# Fitting a minibinder to an archaeal hemerythrin-like protein

A tyrosine on a loop, just past a helix bearing isoleucine and leucine, marks one side of this site on a hemerythrin-like domain-containing protein from Archaea. Facing it is a helical minibinder of 73 residues. All structures here are computed, and each effect comes from comparing predicted interfaces rather than from measurement.

Target sequence: MVEMGEITLAMLRHHQIVNKNLLDLEKVSEEDTYKIVKFFNIFKWNLNKHIFVEEENIFPVADRKNKTELKQLQNLLNDHRDIQKIIDNLDDEILDYRKPNTTILKELLFAHEEREIRSFYPLLDERLSDEKKKDVLEKLKDIKLK

Starting binder sequence: MSEKEELIESMIKDAKAILEIMAKNGLDPEDLGDFLLTLILRAIKSDDIEEVKRKKEIIEDILKNLEEEVKKN

Computed backbone of the complex, before any changes:
């Protein structure tokens, strides 16, 4: 069995929740305005909280003198800004009485998550001491998704 | 009362009804609360009566969908 690192596993669990929220929204009938609004708000709440956790508690431990970690960090931060901009546009679609078209968001989010799980977080898990990983994970325990 | 003011009063009444139905049925009103408030505030700021009517329709649809949802259970 392949063992995942502790940071990678913790963030995979966040991704599963956020991705389920997005997929549930995609299944809602465009005639069910109540569920569209509810599911989008739940998705947005969880995604914003997950991004906050990454940027405040995890990304700061990246080694900016390591060219690989720095480049990946920069790309991940750019992804977060692009994702947030798309979410703002989707908010406007719902407020304008339209079911949001989430196709581009889903493609960007899933590709972003794959880079985190397959590369960036494993690098952190490999490089960080057990004590440092424990500190990071302890900060994550206080932050729960819906 | 102007047409716009009547539309806004109707939106406020329907938003309150939505939140009350949610609470009575074990649903979390916070799932919709900020959205409903944002709709009403944007309608208040709008000079376009057709935009206000569209936002009123959104609240009406939410109420209708919610009433149907709670009746299933």
């Amino acid at each position: 069995m392949v063992e995942m690192g502790e940071i990678t596993l913790a963030m995979l669990r966040h991704h599963q929740i956020v991705n389920k929220n997005l997929l549930d929204l995609e299944k809602v009938s465009e005639e069910d305005t109540y569920k569209i609004v509810k599911f989008f708000n739940i998705f947005k709440w969880n995604l914003n909280k997950h991004i906050f956790v990454e940027e405040e508690n995890i990304f700061p431990v990246a080694d900016r003198k390591n060219k690989t970690e720095l480049k990946q960090l920069q790309n991940l931060l750019n992804d977060h800004r692009d994702i947030q901009k798309i979410i703002d546009n989707l908010d406007d679609e719902i407020l304008d009485y339209r079911k949001p078209n989430t196709t581009i968001l889903k493609e960007l989010l899933f590709a972003h998550e794959e880079r985190e799980i397959r590369s960036f977080y494993p690098l952190l898990d490999e490089r960080l001491s057990d004590e440092k990983k424990k500190d990071v994970l302890e900060k994550l325990k206080d932050i729960k998704l819906k | 009362m102007s047409e716009k003011e009547e539309l806004i009063e109707s939106m406020i009444k329907d938003a309150k009804a939505i939140l009350e139905i949610m609470a009575k049925n074990g649903l979390d009103p916070e799932d919709l609360g900020d959205f409903l408030l944002t709709l009403i505030l944007r309608a208040i700021k709008s000079d376009d009566i057709e935009e206000v009517k569209r936002k009123k329709e959104i609240i009406e649809d939410i109420l209708k969908n919610l009433e149907e949802e709670v009746k299933k259970n």

Each round alters the baseline, the best binder so far, and its changes are carried forward only if they improve on it.

## 1. R42W and D61M

Q: Binder Arg42 forms a salt bridge with target Asp92 and touches Leu95, while binder Asp61 hydrogen-bonds to target Tyr97. What is the predicted consequence of R42W with D61M?

A: Greatly reduced binding. No reliable pose emerges. Tryptophan cannot pair charges and methionine is a poor hydrogen-bond partner, so either change could be responsible.

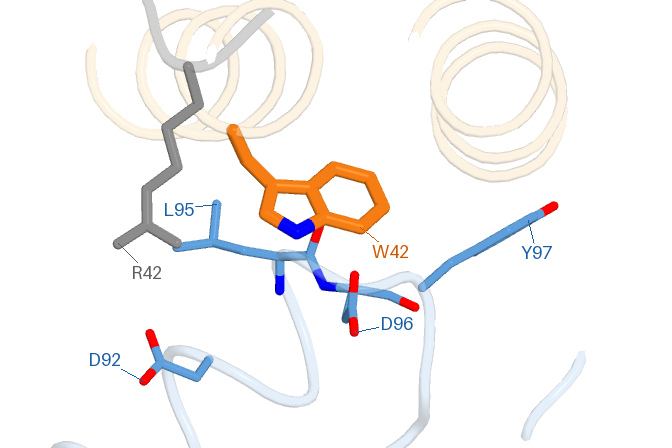
R42W laid onto the earlier pose, with the old side chain gray, the new one orange, and target Asp92, Leu95, Asp96 and Tyr97 blue. These views use one predicted model apiece and draw its polar contacts as dashes; the text counts only contacts that most of the models share.

## 2. L32S and N65K

Q: Binder Leu32 rests against target Tyr34, Val37 and Lys38, and binder Asn65 hydrogen-bonds to the target backbone at Thr33 and Tyr34. With L32S and N65K, is predicted binding stronger or weaker?

A: Much weaker, with no dependable placement. Serine probably leaves a nonpolar patch uncovered, and lysine cannot both donate and accept hydrogen bonds as an amide does.

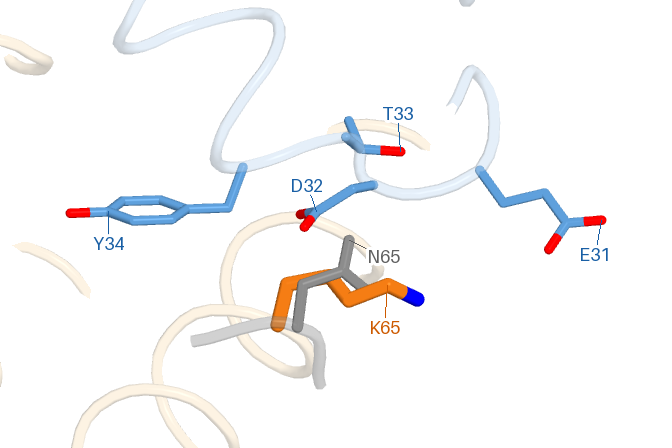
N65K beside target Glu31, Asp32, Thr33 and Tyr34.

## 3. R42L and E69Y

Q: Binder Arg42 pairs with target Asp92, and binder Glu69 with target Lys35. Does modelled binding get worse or better with R42L and E69Y?

A: Worse, most likely. The leucine touches target Leu95 and the tyrosine lies against target Tyr34 and Lys35, but the salt bridges disappear. Packing apparently fails to replace charge pairing.

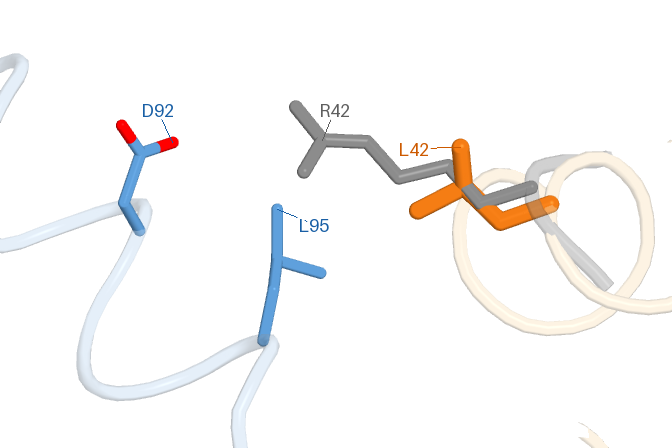
R42L beside target Asp92 and Leu95.

## 4. D31W and E57V

Q: Binder Asp31 contacts target Lys38, Asn41 and Ile42 and pairs with Lys146, while binder Glu57 leans on target Tyr97. Do D31W and E57V make the association less stable?

A: Yes, it is predicted to be less stable. Tryptophan reaches target Trp45 but gives up the salt bridge and the hydrogen bond from its backbone to Asn41. Valine makes no lasting contact, and binder Leu32 leaves target Lys38. Added bulk seems a poor trade for these losses.

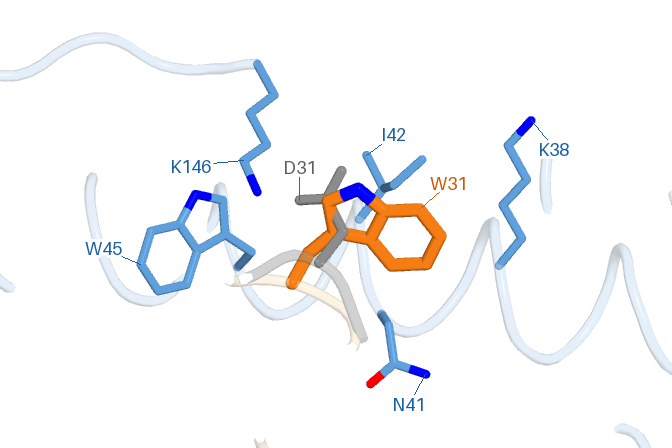
D31W, with the old binder laid onto the new pose, near target Lys38, Asn41, Ile42, Trp45 and Lys146.

## 5. N65H and E69Q

Q: Binder Asn65 bonds to the backbone of target Thr33 and Tyr34, and binder Glu69 pairs with target Lys35. Suppose N65H and E69Q are present. Is this a poorer binder?

A: Yes, a poorer one in the prediction. Histidine bonds to the backbone of target Glu31 instead, and glutamine only grazes Lys35. The shifted hydrogen bonding and missing charge may each contribute.

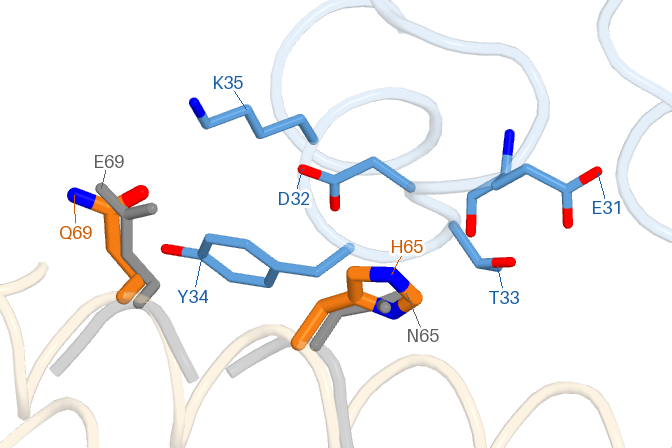
N65H and E69Q beside target Glu31 through Lys35.

## 6. M22A and E57I

Q: Binder Met22 brushes target Tyr34, and binder Glu57 lies against target Tyr97. How do M22A and E57I affect the bound state?

A: The modelled bound state is destabilised. Isoleucine still meets Tyr97, but alanine has no consistent contact, and binder Asp31 and Leu32 stop packing against target Lys38. Methionine may help position its neighbours, though its effect is not isolated.

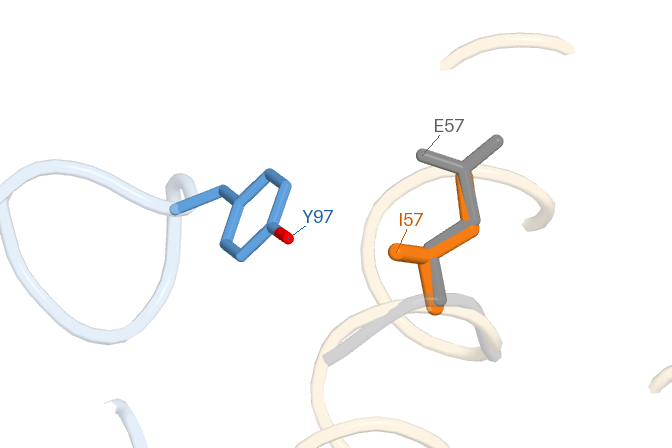
E57I beside target Tyr97.

## 7. L39F and R42Y

Q: Binder Leu39 and Arg42 both touch target Leu95, and the arginine also pairs with target Asp92. What do L39F and R42Y mean for binding?

A: Sharply reduced binding is predicted. Both rings meet Leu95, and the phenylalanine and binder Arg54 reach target Tyr97. However, binder Lys55 and Asp61 lose their hydrogen bonds, and binder Asn65 trades target Thr33 for Glu31. The rings plausibly push the neighbouring helix out of register.

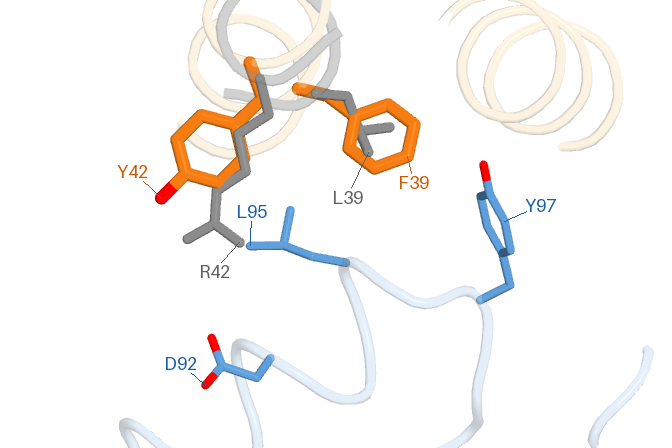
L39F and R42Y beside target Asp92, Leu95 and Tyr97.

## 8. L27A and L66E

Q: Binder Leu27, in a loop, skims target Tyr34 and Lys38, while binder Leu66 sits against that tyrosine. Is binding stronger or weaker with L27A and L66E?

A: Weaker, as modelled. Glutamate gains a hydrogen bond to Tyr34 and a salt bridge to Lys38. Yet binder Leu32 leaves Tyr34, binder Asp31 leaves Lys38, and binder Lys55 loses its bond to target Leu95. The new polar contacts may distort the wider fit.

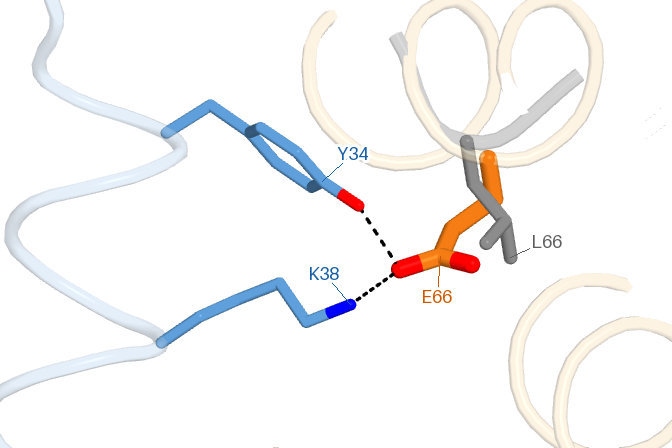
L66E near target Tyr34 and Lys38, with the old binder laid onto the new pose.

## 9. D31Y and L66D

Q: Binder Asp31 pairs with target Lys146, and binder Leu66 covers part of target Tyr34. Should binding get worse or better with D31Y and L66D?

A: Far worse, by prediction, and the binder's position becomes uncertain. Losing a charge pair and putting a carboxylate where leucine met an aromatic ring are both plausible costs.

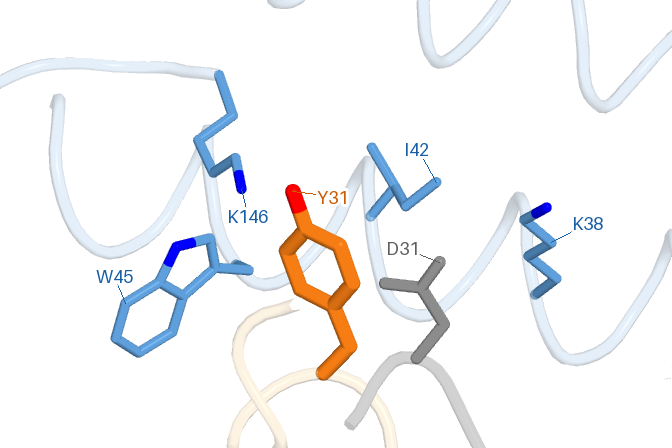
D31Y beside target Lys38, Ile42, Trp45 and Lys146.

## 10. R42A and R54A

Q: Binder Arg42 contacts target Asp92 and Leu95, whereas binder Arg54 only just reaches target Tyr97. Do R42A and R54A make the association less stable?

A: Yes, the computed association is far less stable, with no trustworthy pose. The lost salt bridge to Asp92 is the likelier cause, although Arg54 cannot be ruled out.

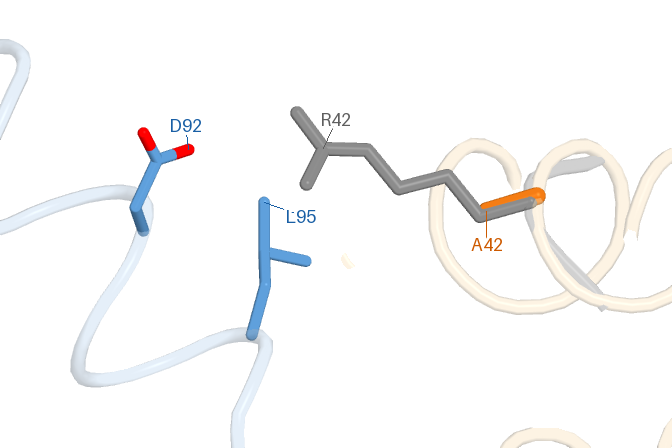
R42A laid onto the earlier pose, near target Asp92 and Leu95.

## 11. D61L and I62V

Q: Binder Asp61 hydrogen-bonds to target Tyr97, and binder Ile62 nestles against target Thr33 and Tyr34. With D61L and I62V in place, does the design become a poorer binder?

A: Yes, it is expected to. Valine keeps the same partners as isoleucine, while leucine leaves Tyr97 and merely grazes Thr33. That points tentatively to the missing hydrogen bond.

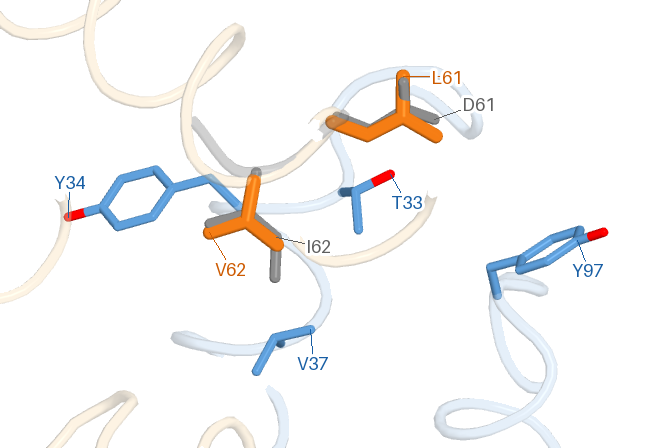
I62V and D61L beside target Thr33, Tyr34, Val37 and Tyr97.

## 12. L27F and D61I

Q: Binder Leu27 lightly touches target Tyr34 and Lys38, and binder Asp61 bonds to target Tyr97. How would you characterise the impact of L27F and D61I on the bound state?

A: It is strongly destabilised in the prediction, leaving no clear pose. Isoleucine, like methionine and leucine before it, cannot stand in for aspartate's hydrogen bonding. The larger loop residue may add to the cost.

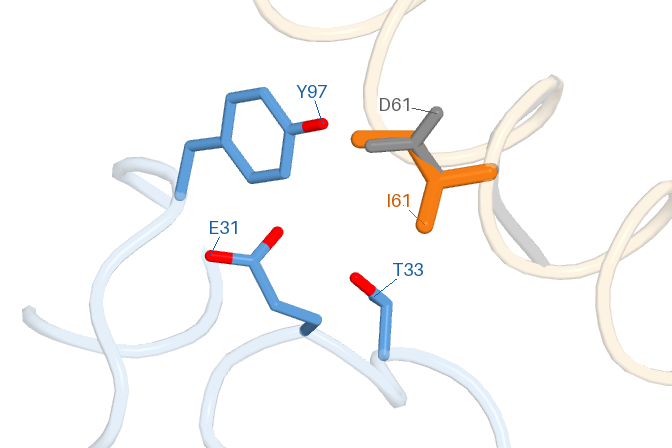
D61I laid onto the earlier pose, near target Glu31, Thr33 and Tyr97.

## 13. A15S and I58Q

Q: Binder Ala15, in the first helix, has no regular target contact, while Ile58, in the third, touches target Leu95 and Tyr97. What is the binding consequence of A15S with I58Q?

A: Enhanced binding is predicted, and both changes join the baseline. Glutamine stays against Tyr97 and adds a hydrogen bond to the backbone of target Ile94. Backbone groups near a helix end often lack partners, so this may explain the gain. Serine remains off the interface, though an indirect effect is possible.

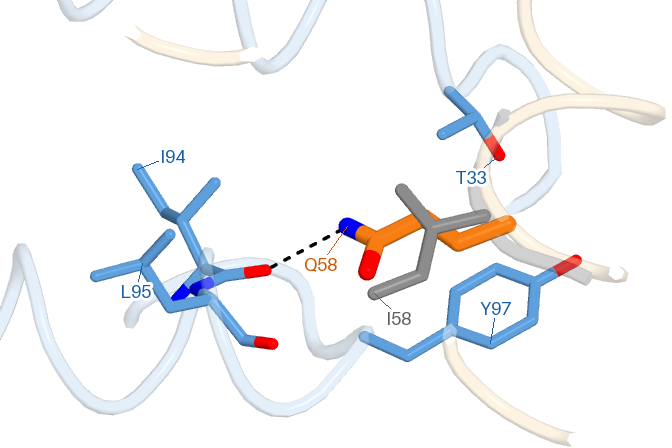
I58Q beside target Thr33, Ile94, Leu95 and Tyr97.

## 14. D28M and K55I

Q: Binder Asp28 makes glancing contact with target Lys146, and binder Lys55 hydrogen-bonds to the backbone of target Leu95. Which word fits binding with D28M and K55I, stronger or weaker?

A: Weaker, by a wide predicted margin, with no settled pose. Isoleucine's side chain cannot donate that hydrogen bond, and methionine removes a negative charge near Lys146. Either could matter.

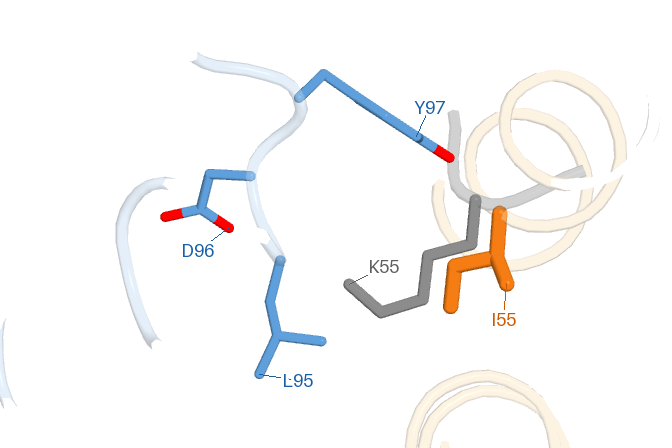
K55I beside target Leu95, Asp96 and Tyr97.

## 15. Q58D and E69D

Q: Binder Gln58 bonds to the backbone of target Ile94, and binder Glu69 pairs with target Lys35. Does predicted binding get worse or better with Q58D and E69D?

A: Much worse, most likely, and the complex cannot be placed reliably. Aspartate is shorter than either residue and, unlike glutamine, cannot donate to a backbone carbonyl, which suggests a poor match at position 58.

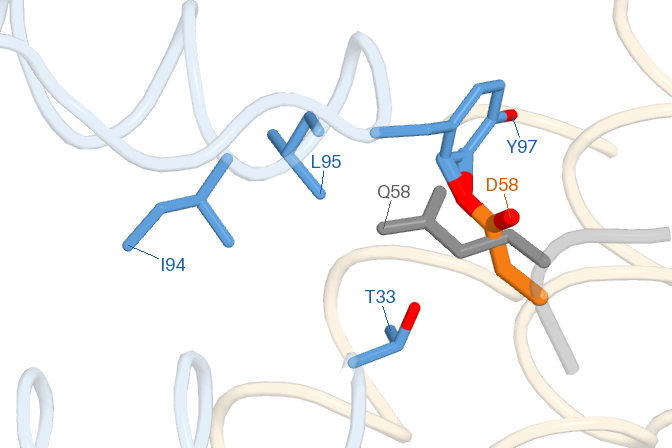
Q58D beside target Thr33, Ile94, Leu95 and Tyr97.

## 16. D31N and E69D

Q: Binder Asp31 touches target Lys38, bonds through its backbone to Asn41 and pairs with Lys146. Binder Glu69 pairs with target Lys35. Do D31N and E69D make the association less stable?

A: Yes, far less stable as modelled. Asparagine keeps only the bond to Asn41. The new aspartate still pairs with Lys35 and touches target Tyr34, though binder Asn65 leaves target Asp32. Since asparagine resembles aspartate in shape, the lost charge at position 31 is the leading suspect.

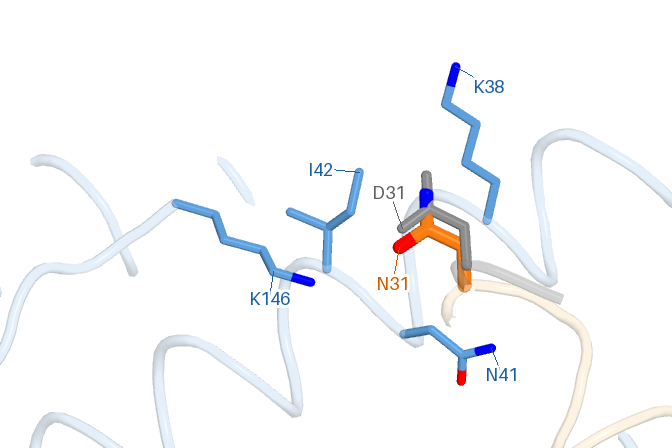
D31N beside target Lys38, Asn41, Ile42 and Lys146.

## 17. K45E and E57S

Q: Binder Lys45 makes no sustained target contact, and binder Glu57 rests on target Tyr97. Suppose K45E and E57S are introduced. Is the result a poorer binder?

A: No, a better one is predicted, and both changes enter the baseline. Glutamate stays clear of the target, serine only brushes Tyr97, and binder Arg54 now settles against that ring. A small side chain may make room that valine and isoleucine do not, but the redistributed charge could also help.

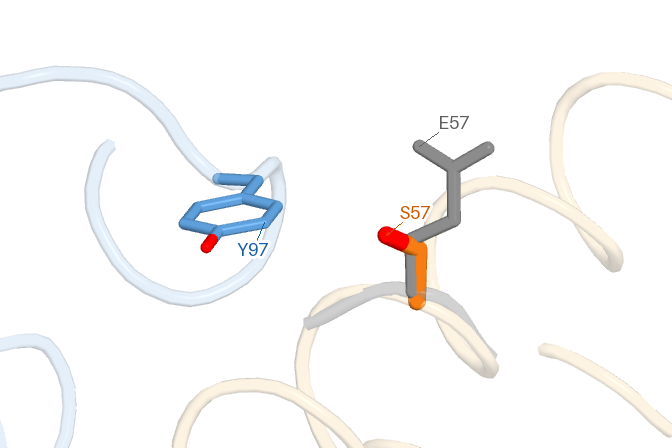
E57S beside target Tyr97.

## 18. F35L and R42Y

Q: Binder Phe35 fits among target Val37, Ile94 and Leu95, and binder Arg42 pairs with target Asp92. What impact do F35L and R42Y have on the bound state?

A: The computed bound state is greatly destabilised. The binder adopts a different pose, in which neither new residue holds a contact. Shrinking the hydrophobic anchor while removing the salt bridge probably unseats the second helix.

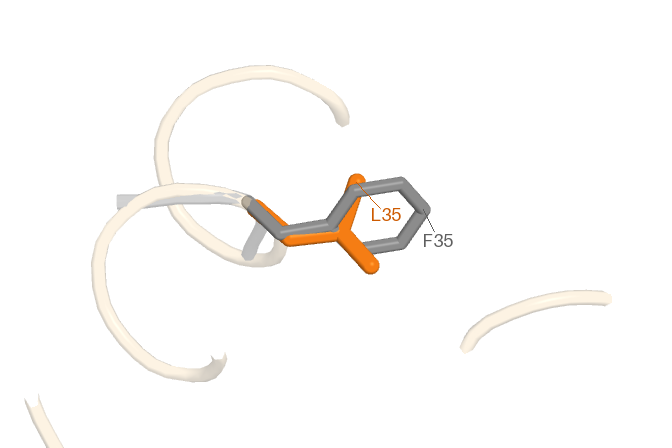
F35L with the old binder laid onto the new pose and no target residue near enough to draw.

## 19. F35H and Q58V

Q: Binder Phe35 meets target Val37, Ile94 and Leu95, while binder Gln58 bonds to the Ile94 backbone and touches target Tyr97. How would you summarise the effect of F35H with Q58V?

A: Greatly reduced binding is predicted. Histidine keeps phenylalanine's neighbours, but valine only skims target Thr33 and Leu95. Binder Arg54 leaves Tyr97, and binder Lys55 loses its bond to Leu95. A polar ring in a greasy patch and the loss of glutamine's amide may both contribute.

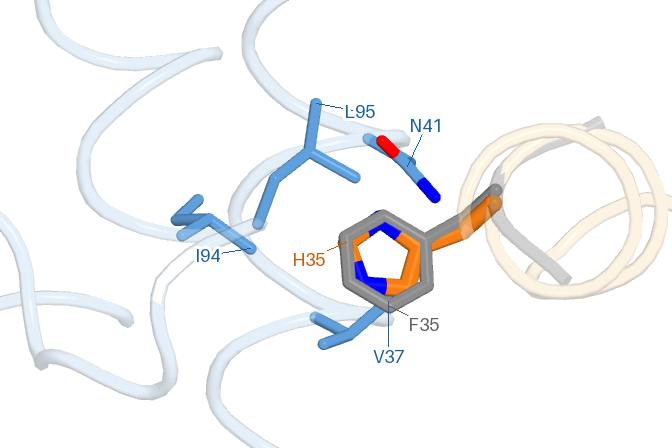
F35H beside target Val37, Asn41, Ile94 and Leu95.

## What the target wants from a binder

The best design comes from round 17 and carries A15S, K45E, E57S and I58Q. It is predicted to bind far better than the start, with a confidently modelled interface.

Final binder sequence: MSEKEELIESMIKDSKAILEIMAKNGLDPEDLGDFLLTLILRAIESDDIEEVKRKKSQIEDILKNLEEEVKKN

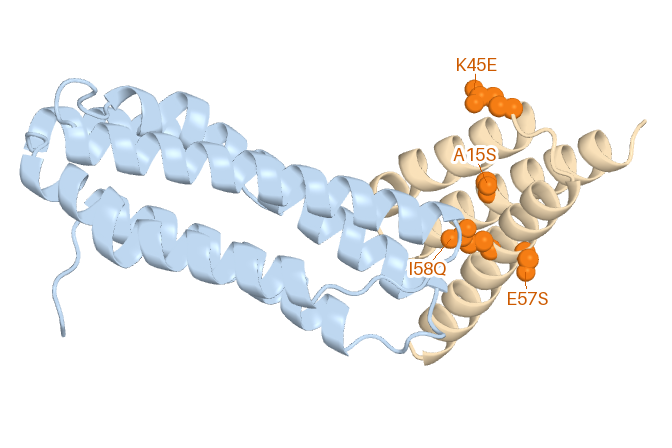
The final complex, with the target pale blue, the binder pale orange and side chains that differ from the start as orange spheres.

Because changes come in pairs, preferences at single positions are inferences. The predictions favor a hydrophobic centre on the binder's second and third helices. Phe35, Thr38 and Leu39 surround target Leu95, while binder Leu32, Ile62 and Leu66, joined by Met22 from the first helix, gather around target Tyr34.

Around that centre, they favor matched charges: binder Asp31 with target Lys146, Arg42 with target Asp92, Lys55 with target Asp96, and Glu69 with target Lys35. They also favor side chains that hydrogen-bond to the target backbone, as binder Lys55, Gln58 and Asn65 do. Target Tyr97 appears best served by an acceptor at binder position 61 and a small residue at 57, with Arg54 against the ring.

Designs fare better in these predictions when they avoid swapping those polar partners for hydrophobic or aromatic side chains, and avoid shrinking, crowding or adding polarity to the hydrophobic centre.